Client: My target is a PIN-family toxin component of a toxin-antitoxin system from Derxia, possibly just one domain of it.

Target sequence: MSAAPPRLVLDTNVWLDLFVFADARCAAIAAALAEGRVQVPISRRCLDELRAVVDYPKWDGLIADRPAVVARVAAATELVEVAPDPSLPRCRDRDDQKFIELAVASGARWLVSKDKAVLKLARRLRQRGCEVLRPEQWPGTDGPPA

Starting design, a 72-residue minibinder: QSLEEELAALFIIFFFNVALLIRIYRKTRKKLGGKERKEARKLMKRIMKGHVRDFFLKLKRLAKKAKKKKKR

Predicted starting complex, target first:
Amino acid sequence: MSAAPPRLVLDTNVWLDLFVFADARCAAIAAALAEGRVQVPISRRCLDELRAVVDYPKWDGLIADRPAVVARVAAATELVEVAPDPSLPRCRDRDDQKFIELAVASGARWLVSKDKAVLKLARRLRQRGCEVLRPEQWPGTDGPPA
Amino acid sequence: QSLEEELAALFIIFFFNVALLIRIYRKTRKKLGGKERKEARKLMKRIMKGHVRDFFLKLKRLAKKAKKKKKR
């Protein structure tokens, strides 16, 4: 009997790096997703942000089917209910607080972000069992979970 | 960084995403009855088509980038 895969939370820009930009720095994350080595929780608020960001006009010529991008993320994730938690570290960028809430509520082992305001919380989130990392710093699962 | 590395990453990430979508589809259809399976197949085809179109858009951008670097 094997343990469930560990949980990984991605911020919106990392989703774009994976599904829109094919950024080489995300290759380890892409492999883990494809091989089922991680579970990826997402909240309604985080998915709604992705939907809004994908609609920005600046993606003209990069995204042929914007709803299909959102559908890919929804299919790759598990929707979880997340309530505000005043005890959590506060992100200076208020729009990113939802990722902090998601990561802690879901018991995520990692929160992957490129946002400096989120990364500044790394020590405080480590105390709650969640490592905050850039995509290129993600160490992989080092094989399947036990 | 280099155009060669960007091209390699584009192909690698593309195929990982194809594998991911197939894995998700296989797991999802196991839970569905016959008529819901047809709807899941339609959704998977739509998602895959969009992914392929996005891939070709990125190839087009890389081709333009390569031409710009060679300036004449």

What is the site like?

Consultant: It combines alanine-rich helical surfaces with exposed loop backbone, notably from target Gly61 to Asp65. Two binder helices lie against it. All structures and outcomes here are computed predictions, not laboratory measurements.

Client: The opening round is L21N, in the binder's first helix. How does it fare?

Consultant: It ranks worse than the starting design. Leu21 rests against target Arg72, whereas the asparagine variant has no reliable placement. Lost nonpolar contact may contribute.

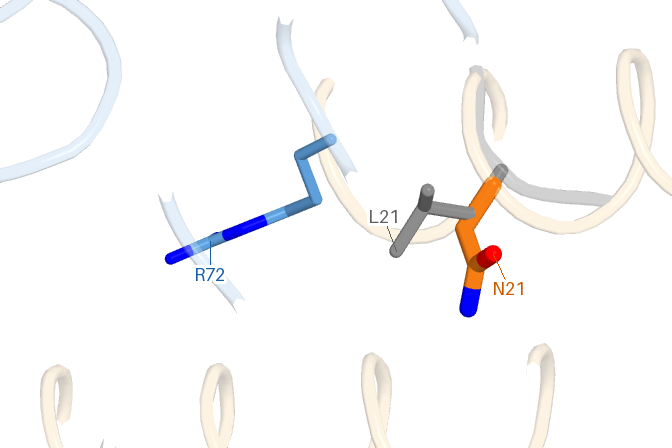
L21N beside target Arg72, with the old side chain gray, the new one orange and target residues blue. Dashes in these pictures mark polar contacts in a single prediction; the discussion ignores those that don't recur across predictions.

Client: What about I13V?

Consultant: That is predicted to be harmful. Binder Ile13 lies on target Ala22 and Ala27, and with valine the model cannot settle on an arrangement. Such small target side chains probably require the binder to supply the reach.

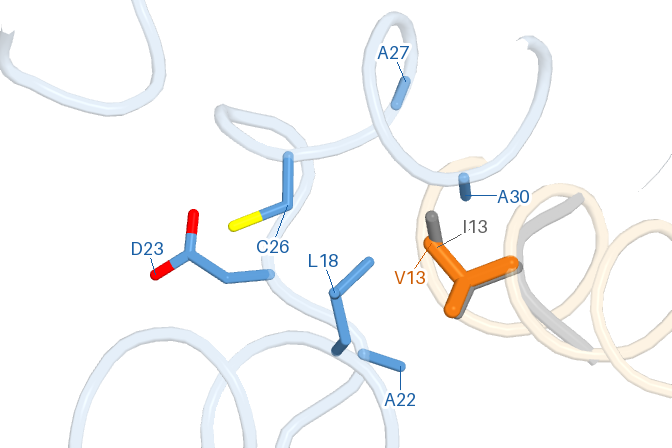
I13V among target Ala22, Ala27 and Ala30.

Client: And A19T?

Consultant: It is inferior by the score. Binder Ala19 only grazes target Ala34, and the threonine variant's position is uncertain. So faint a contact does little to explain the loss.

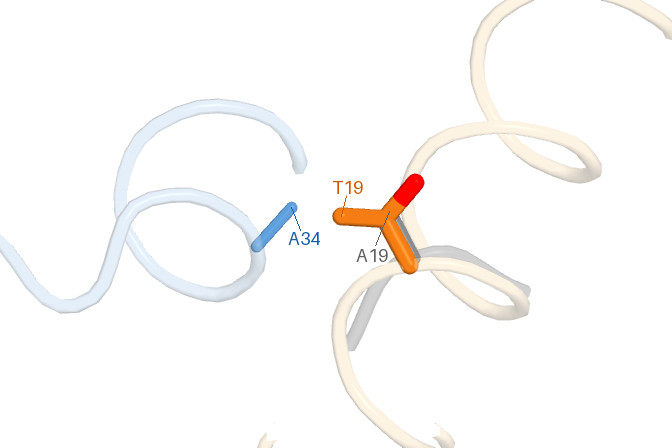
A19T next to target Ala34.

Client: How does I24V do?

Consultant: It ranks better and becomes the parent, the design that further substitutions build on. Binder Ile24 touches target Ala75 and Ala76; valine keeps Ala75, while binder Leu20 picks up Ala76. The smaller side chain may let the helix settle differently, although binder Asn17 loses its hydrogen bond to the target's Leu18 backbone.

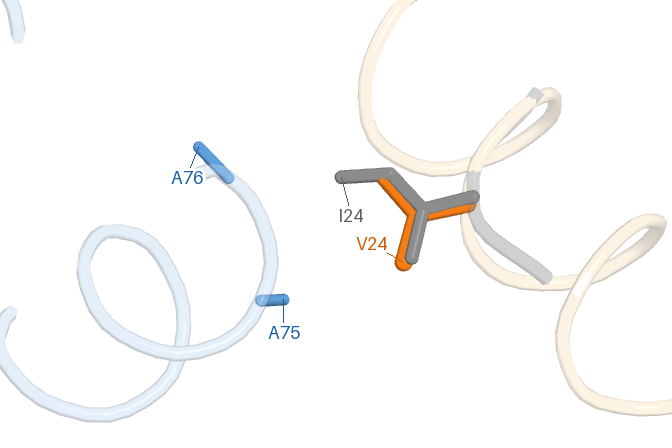
I24V facing target Ala75 and Ala76.

Client: In the second helix, what does R61N do?

Consultant: It is expected to enhance affinity, so it is carried forward. Binder Arg61 leans on target Leu62, whereas asparagine hydrogen-bonds to the backbone of target Gly61. Binder Asn17 regains its bond, and binder Asp54 adds contacts with target Ala64 and Asp65. A short amide seems well matched to exposed loop backbone.

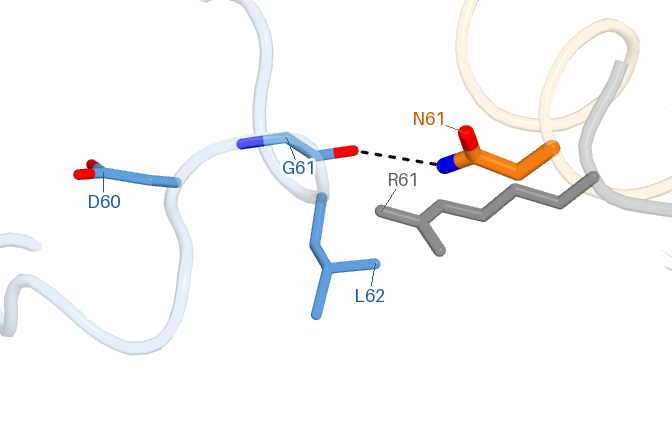
R61N near target Asp60, Gly61 and Leu62.

Client: And K58N?

Consultant: It is far superior by the score and joins the parent. Binder Lys58 hydrogen-bonds to the target's Val20 backbone and lies across Val20, Phe21 and Ala22. Asparagine retains only the bond, perhaps making it with less flexibility to give up. Binder Ile13 gains target Ala30, but other contacts disappear, so the size of the gain is not fully explained.

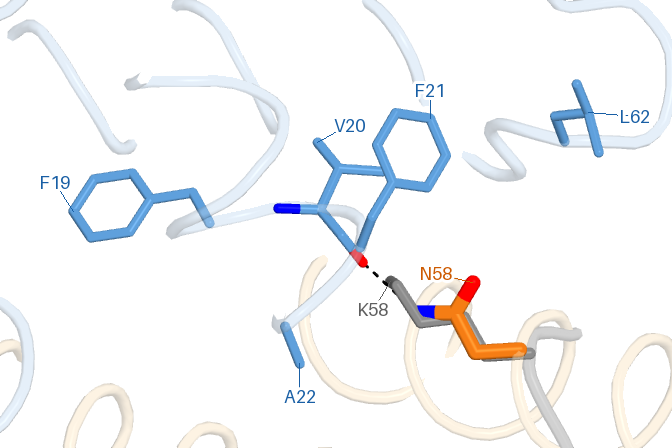
K58N beside target Val20, Phe21 and Ala22.

Client: What happens with L57K?

Consultant: It ranks far worse. Binder Leu57 covers the target loop from Gly61 to Ala64, and lysine leaves no dependable model of the complex. A charge is probably unwelcome against this largely nonpolar stretch.

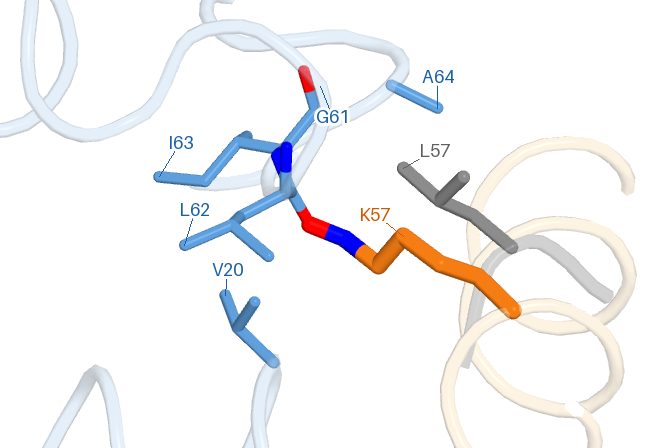
L57K by target Val20 and the Gly61 to Ala64 loop.

Client: And L57V at the same position?

Consultant: This is predicted to be very harmful too, again with no trustworthy placement. Valine is nonpolar but shorter, and branches next to the backbone. Together, the two variants suggest that the loop needs leucine's shape as well as its hydrophobicity.

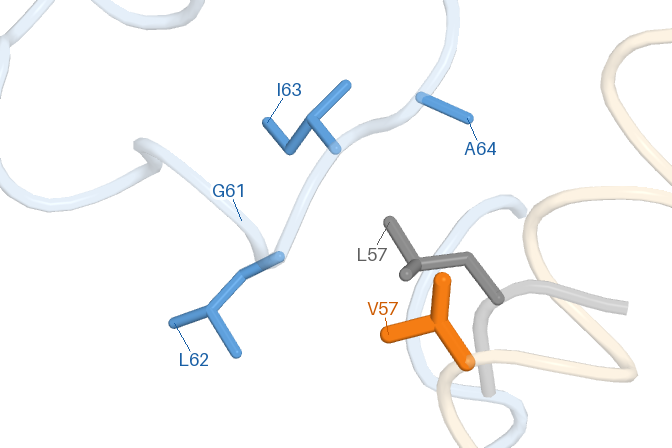
L57V against target Gly61, Leu62, Ile63 and Ala64.

Client: What does I47V bring?

Consultant: It is predicted to be harmless but no improvement, so the parent stays. Binder Ile47 sits against target Ala71 and Arg72, and valine reaches both. The extra carbon appears dispensable.

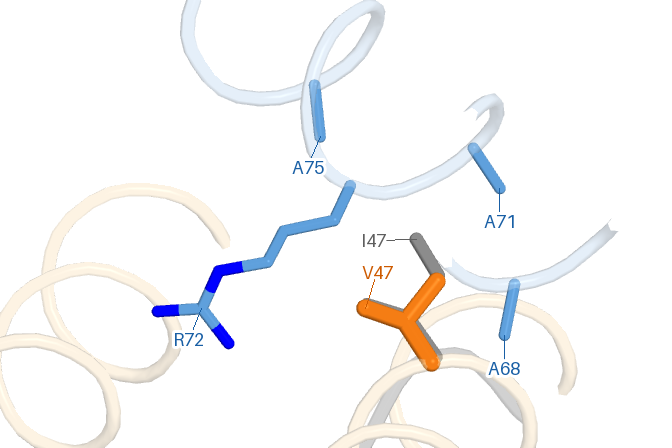
I47V near target Ala71, Arg72 and Ala75.

Client: How about R23I?

Consultant: It is expected to reduce affinity sharply. In the parent, binder Arg23 hydrogen-bonds to the backbone of target Leu33 and Ala34, at the end of a helix where carbonyl oxygens tend to be exposed. Isoleucine's side chain cannot donate such bonds, which may be why the variant finds no convincing position.

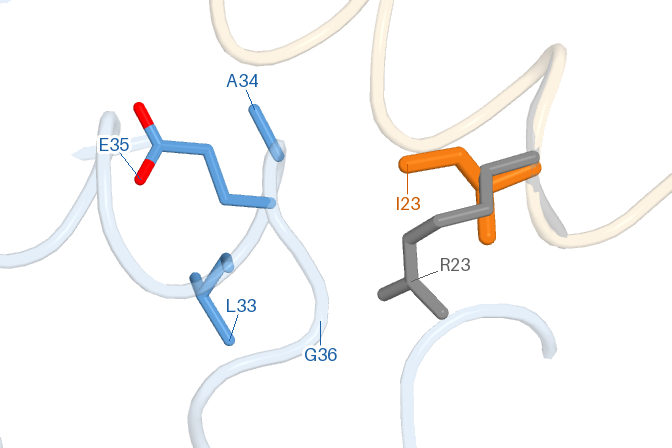
R23I overlaid on the parent's pose, beside target Leu33, Ala34, Glu35 and Gly36.

Client: Where does L21D land?

Consultant: It ranks about level with the parent and is not kept. Aspartate preserves leucine's contact with target Arg72 and adds a salt bridge, but binder His51 loses its hydrogen bond to that arginine, and some packing shifts elsewhere. Gains and losses may cancel. Leucine is evidently not essential here; the earlier asparagine lacked the charge, but was also tried on a different parent.

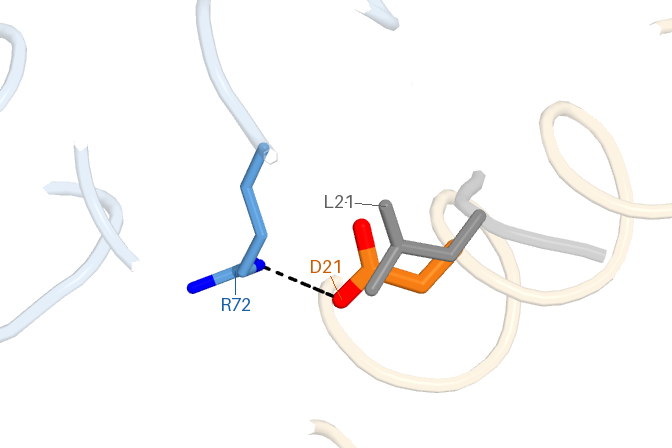
L21D alongside target Arg72.

Client: What about A19I?

Consultant: It is neither superior nor inferior by the score, so alanine stays. Isoleucine makes fuller contact with target Ala34, while binder Arg53 loses its backbone hydrogen bond to target Ala64 and its salt bridge with Asp65. Since this larger residue is tolerated, bulk alone is unlikely to explain threonine's earlier result.

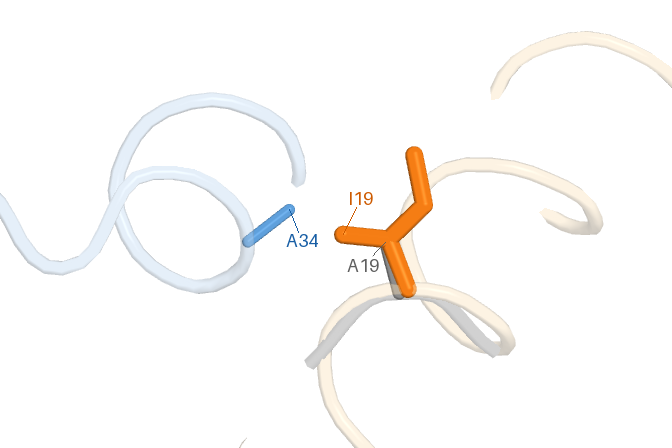
A19I next to target Ala34.

Client: And D54T?

Consultant: It is far inferior by the score. Binder Asp54 touches target Ala64 and hydrogen-bonds to its backbone; threonine lies against target Val20 instead. Binder Leu57 and Asn61 both lose target Gly61, and binder Leu21 leaves Arg72. The aspartate probably holds the loop in register for its neighbors.

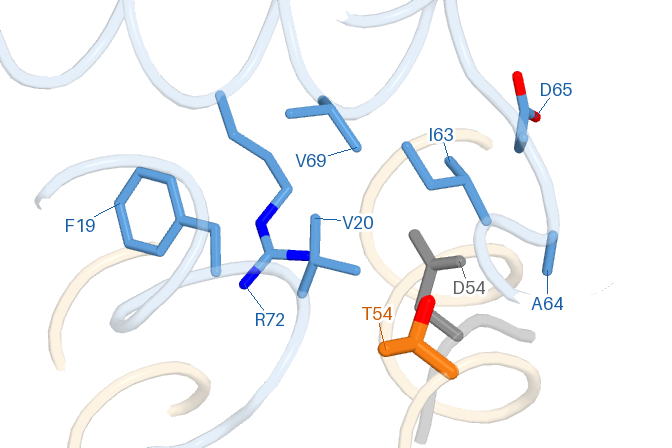
D54T among target Val20, Ile63, Ala64 and Asp65.

Client: How does I47T compare with the parent?

Consultant: It ranks much worse, and the model cannot place it with confidence. Threonine is about the size of the tolerated valine, with a hydroxyl replacing one methyl. That points to polarity as the problem against target Ala71 and the hydrocarbon stem of Arg72.

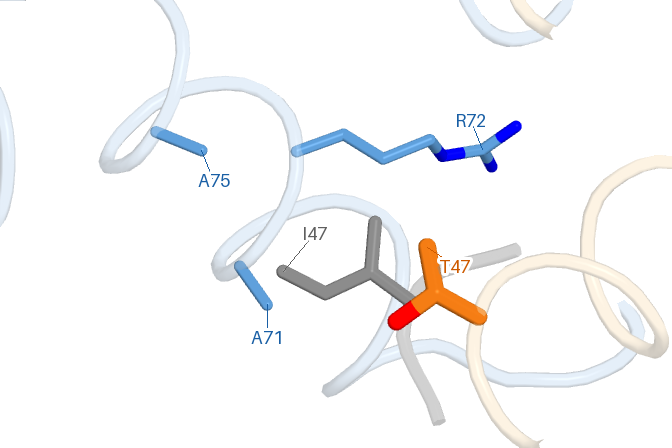
I47T facing target Ala71, Arg72 and Ala75.

Client: What does H51M do?

Consultant: It is predicted to be helpful and gives the new parent. Binder His51 both touches and hydrogen-bonds to target Arg72; methionine keeps only the packing. Binder Leu43 now meets target Ala71, and binder Asn58 meets Phe21, though some other contacts go. A flexible nonpolar chain may suit the arginine's stem better than a polar ring does.

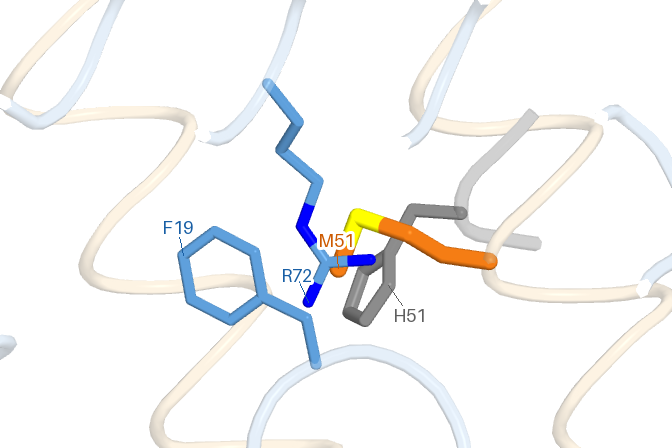
H51M near target Phe19 and Arg72.

Client: And G50A?

Consultant: It is expected to leave affinity about unchanged and is not adopted. Binder Gly50 only skims target Ala64 and Asp65, while alanine sits against Asp65. There appears to be room for a methyl, but little to gain from it.

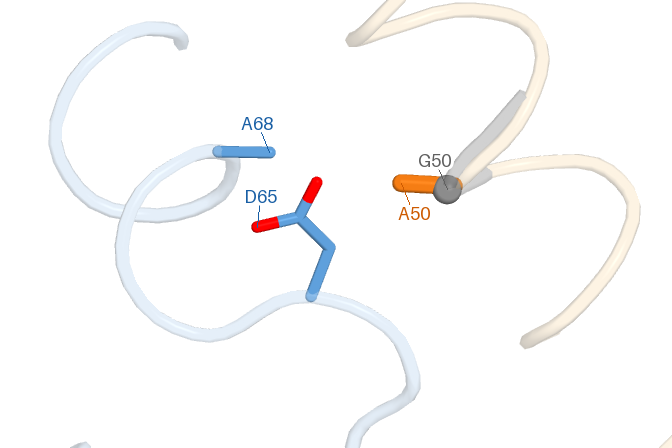
G50A beside target Asp65 and Ala68.

Client: Which design comes out best overall?

Consultant: The one combining I24V, R61N, K58N and H51M. It ranks far better than the start, and its interface is predicted with confidence.

Final design: QSLEEELAALFIIFFFNVALLIRVYRKTRKKLGGKERKEARKLMKRIMKGMVRDFFLNLKNLAKKAKKKKKR

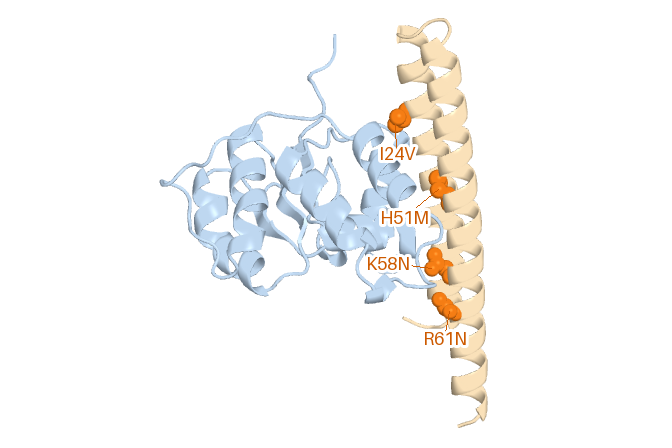
The whole final complex, with the target pale blue, the binder pale orange and side chains that differ from the start as orange spheres.

Client: So what does this target want from a binder?

Consultant: The predictions favor well-fitted nonpolar side chains over its alanine-rich surfaces. On the binder's first helix, Ile13, Phe16 and Leu20 cover the region around target Ala27 to Ala34, and the compact Val24 meets Ala75 and Ala76. On the second, isoleucine or valine at 47 and methionine at 51 suit target Arg72, while Leu57 fits the loop at Leu62 and Ala64.

They also favor polar groups that reach target backbone: binder Asn17 to Leu18, Arg23 to Ala34, Asp54 to Ala64 and Asn58 to Val20. Asparagine is preferred to arginine at binder position 61, although its hydrogen bond is not seen in the final model.

Added contact at binder positions 19 and 50, or a salt bridge from 21, brings no predicted gain. The changes to avoid are shortening Ile13 or Leu57, putting polarity at 47 or charge at 57, and giving up the backbone hydrogen bonds of Arg23 and Asp54.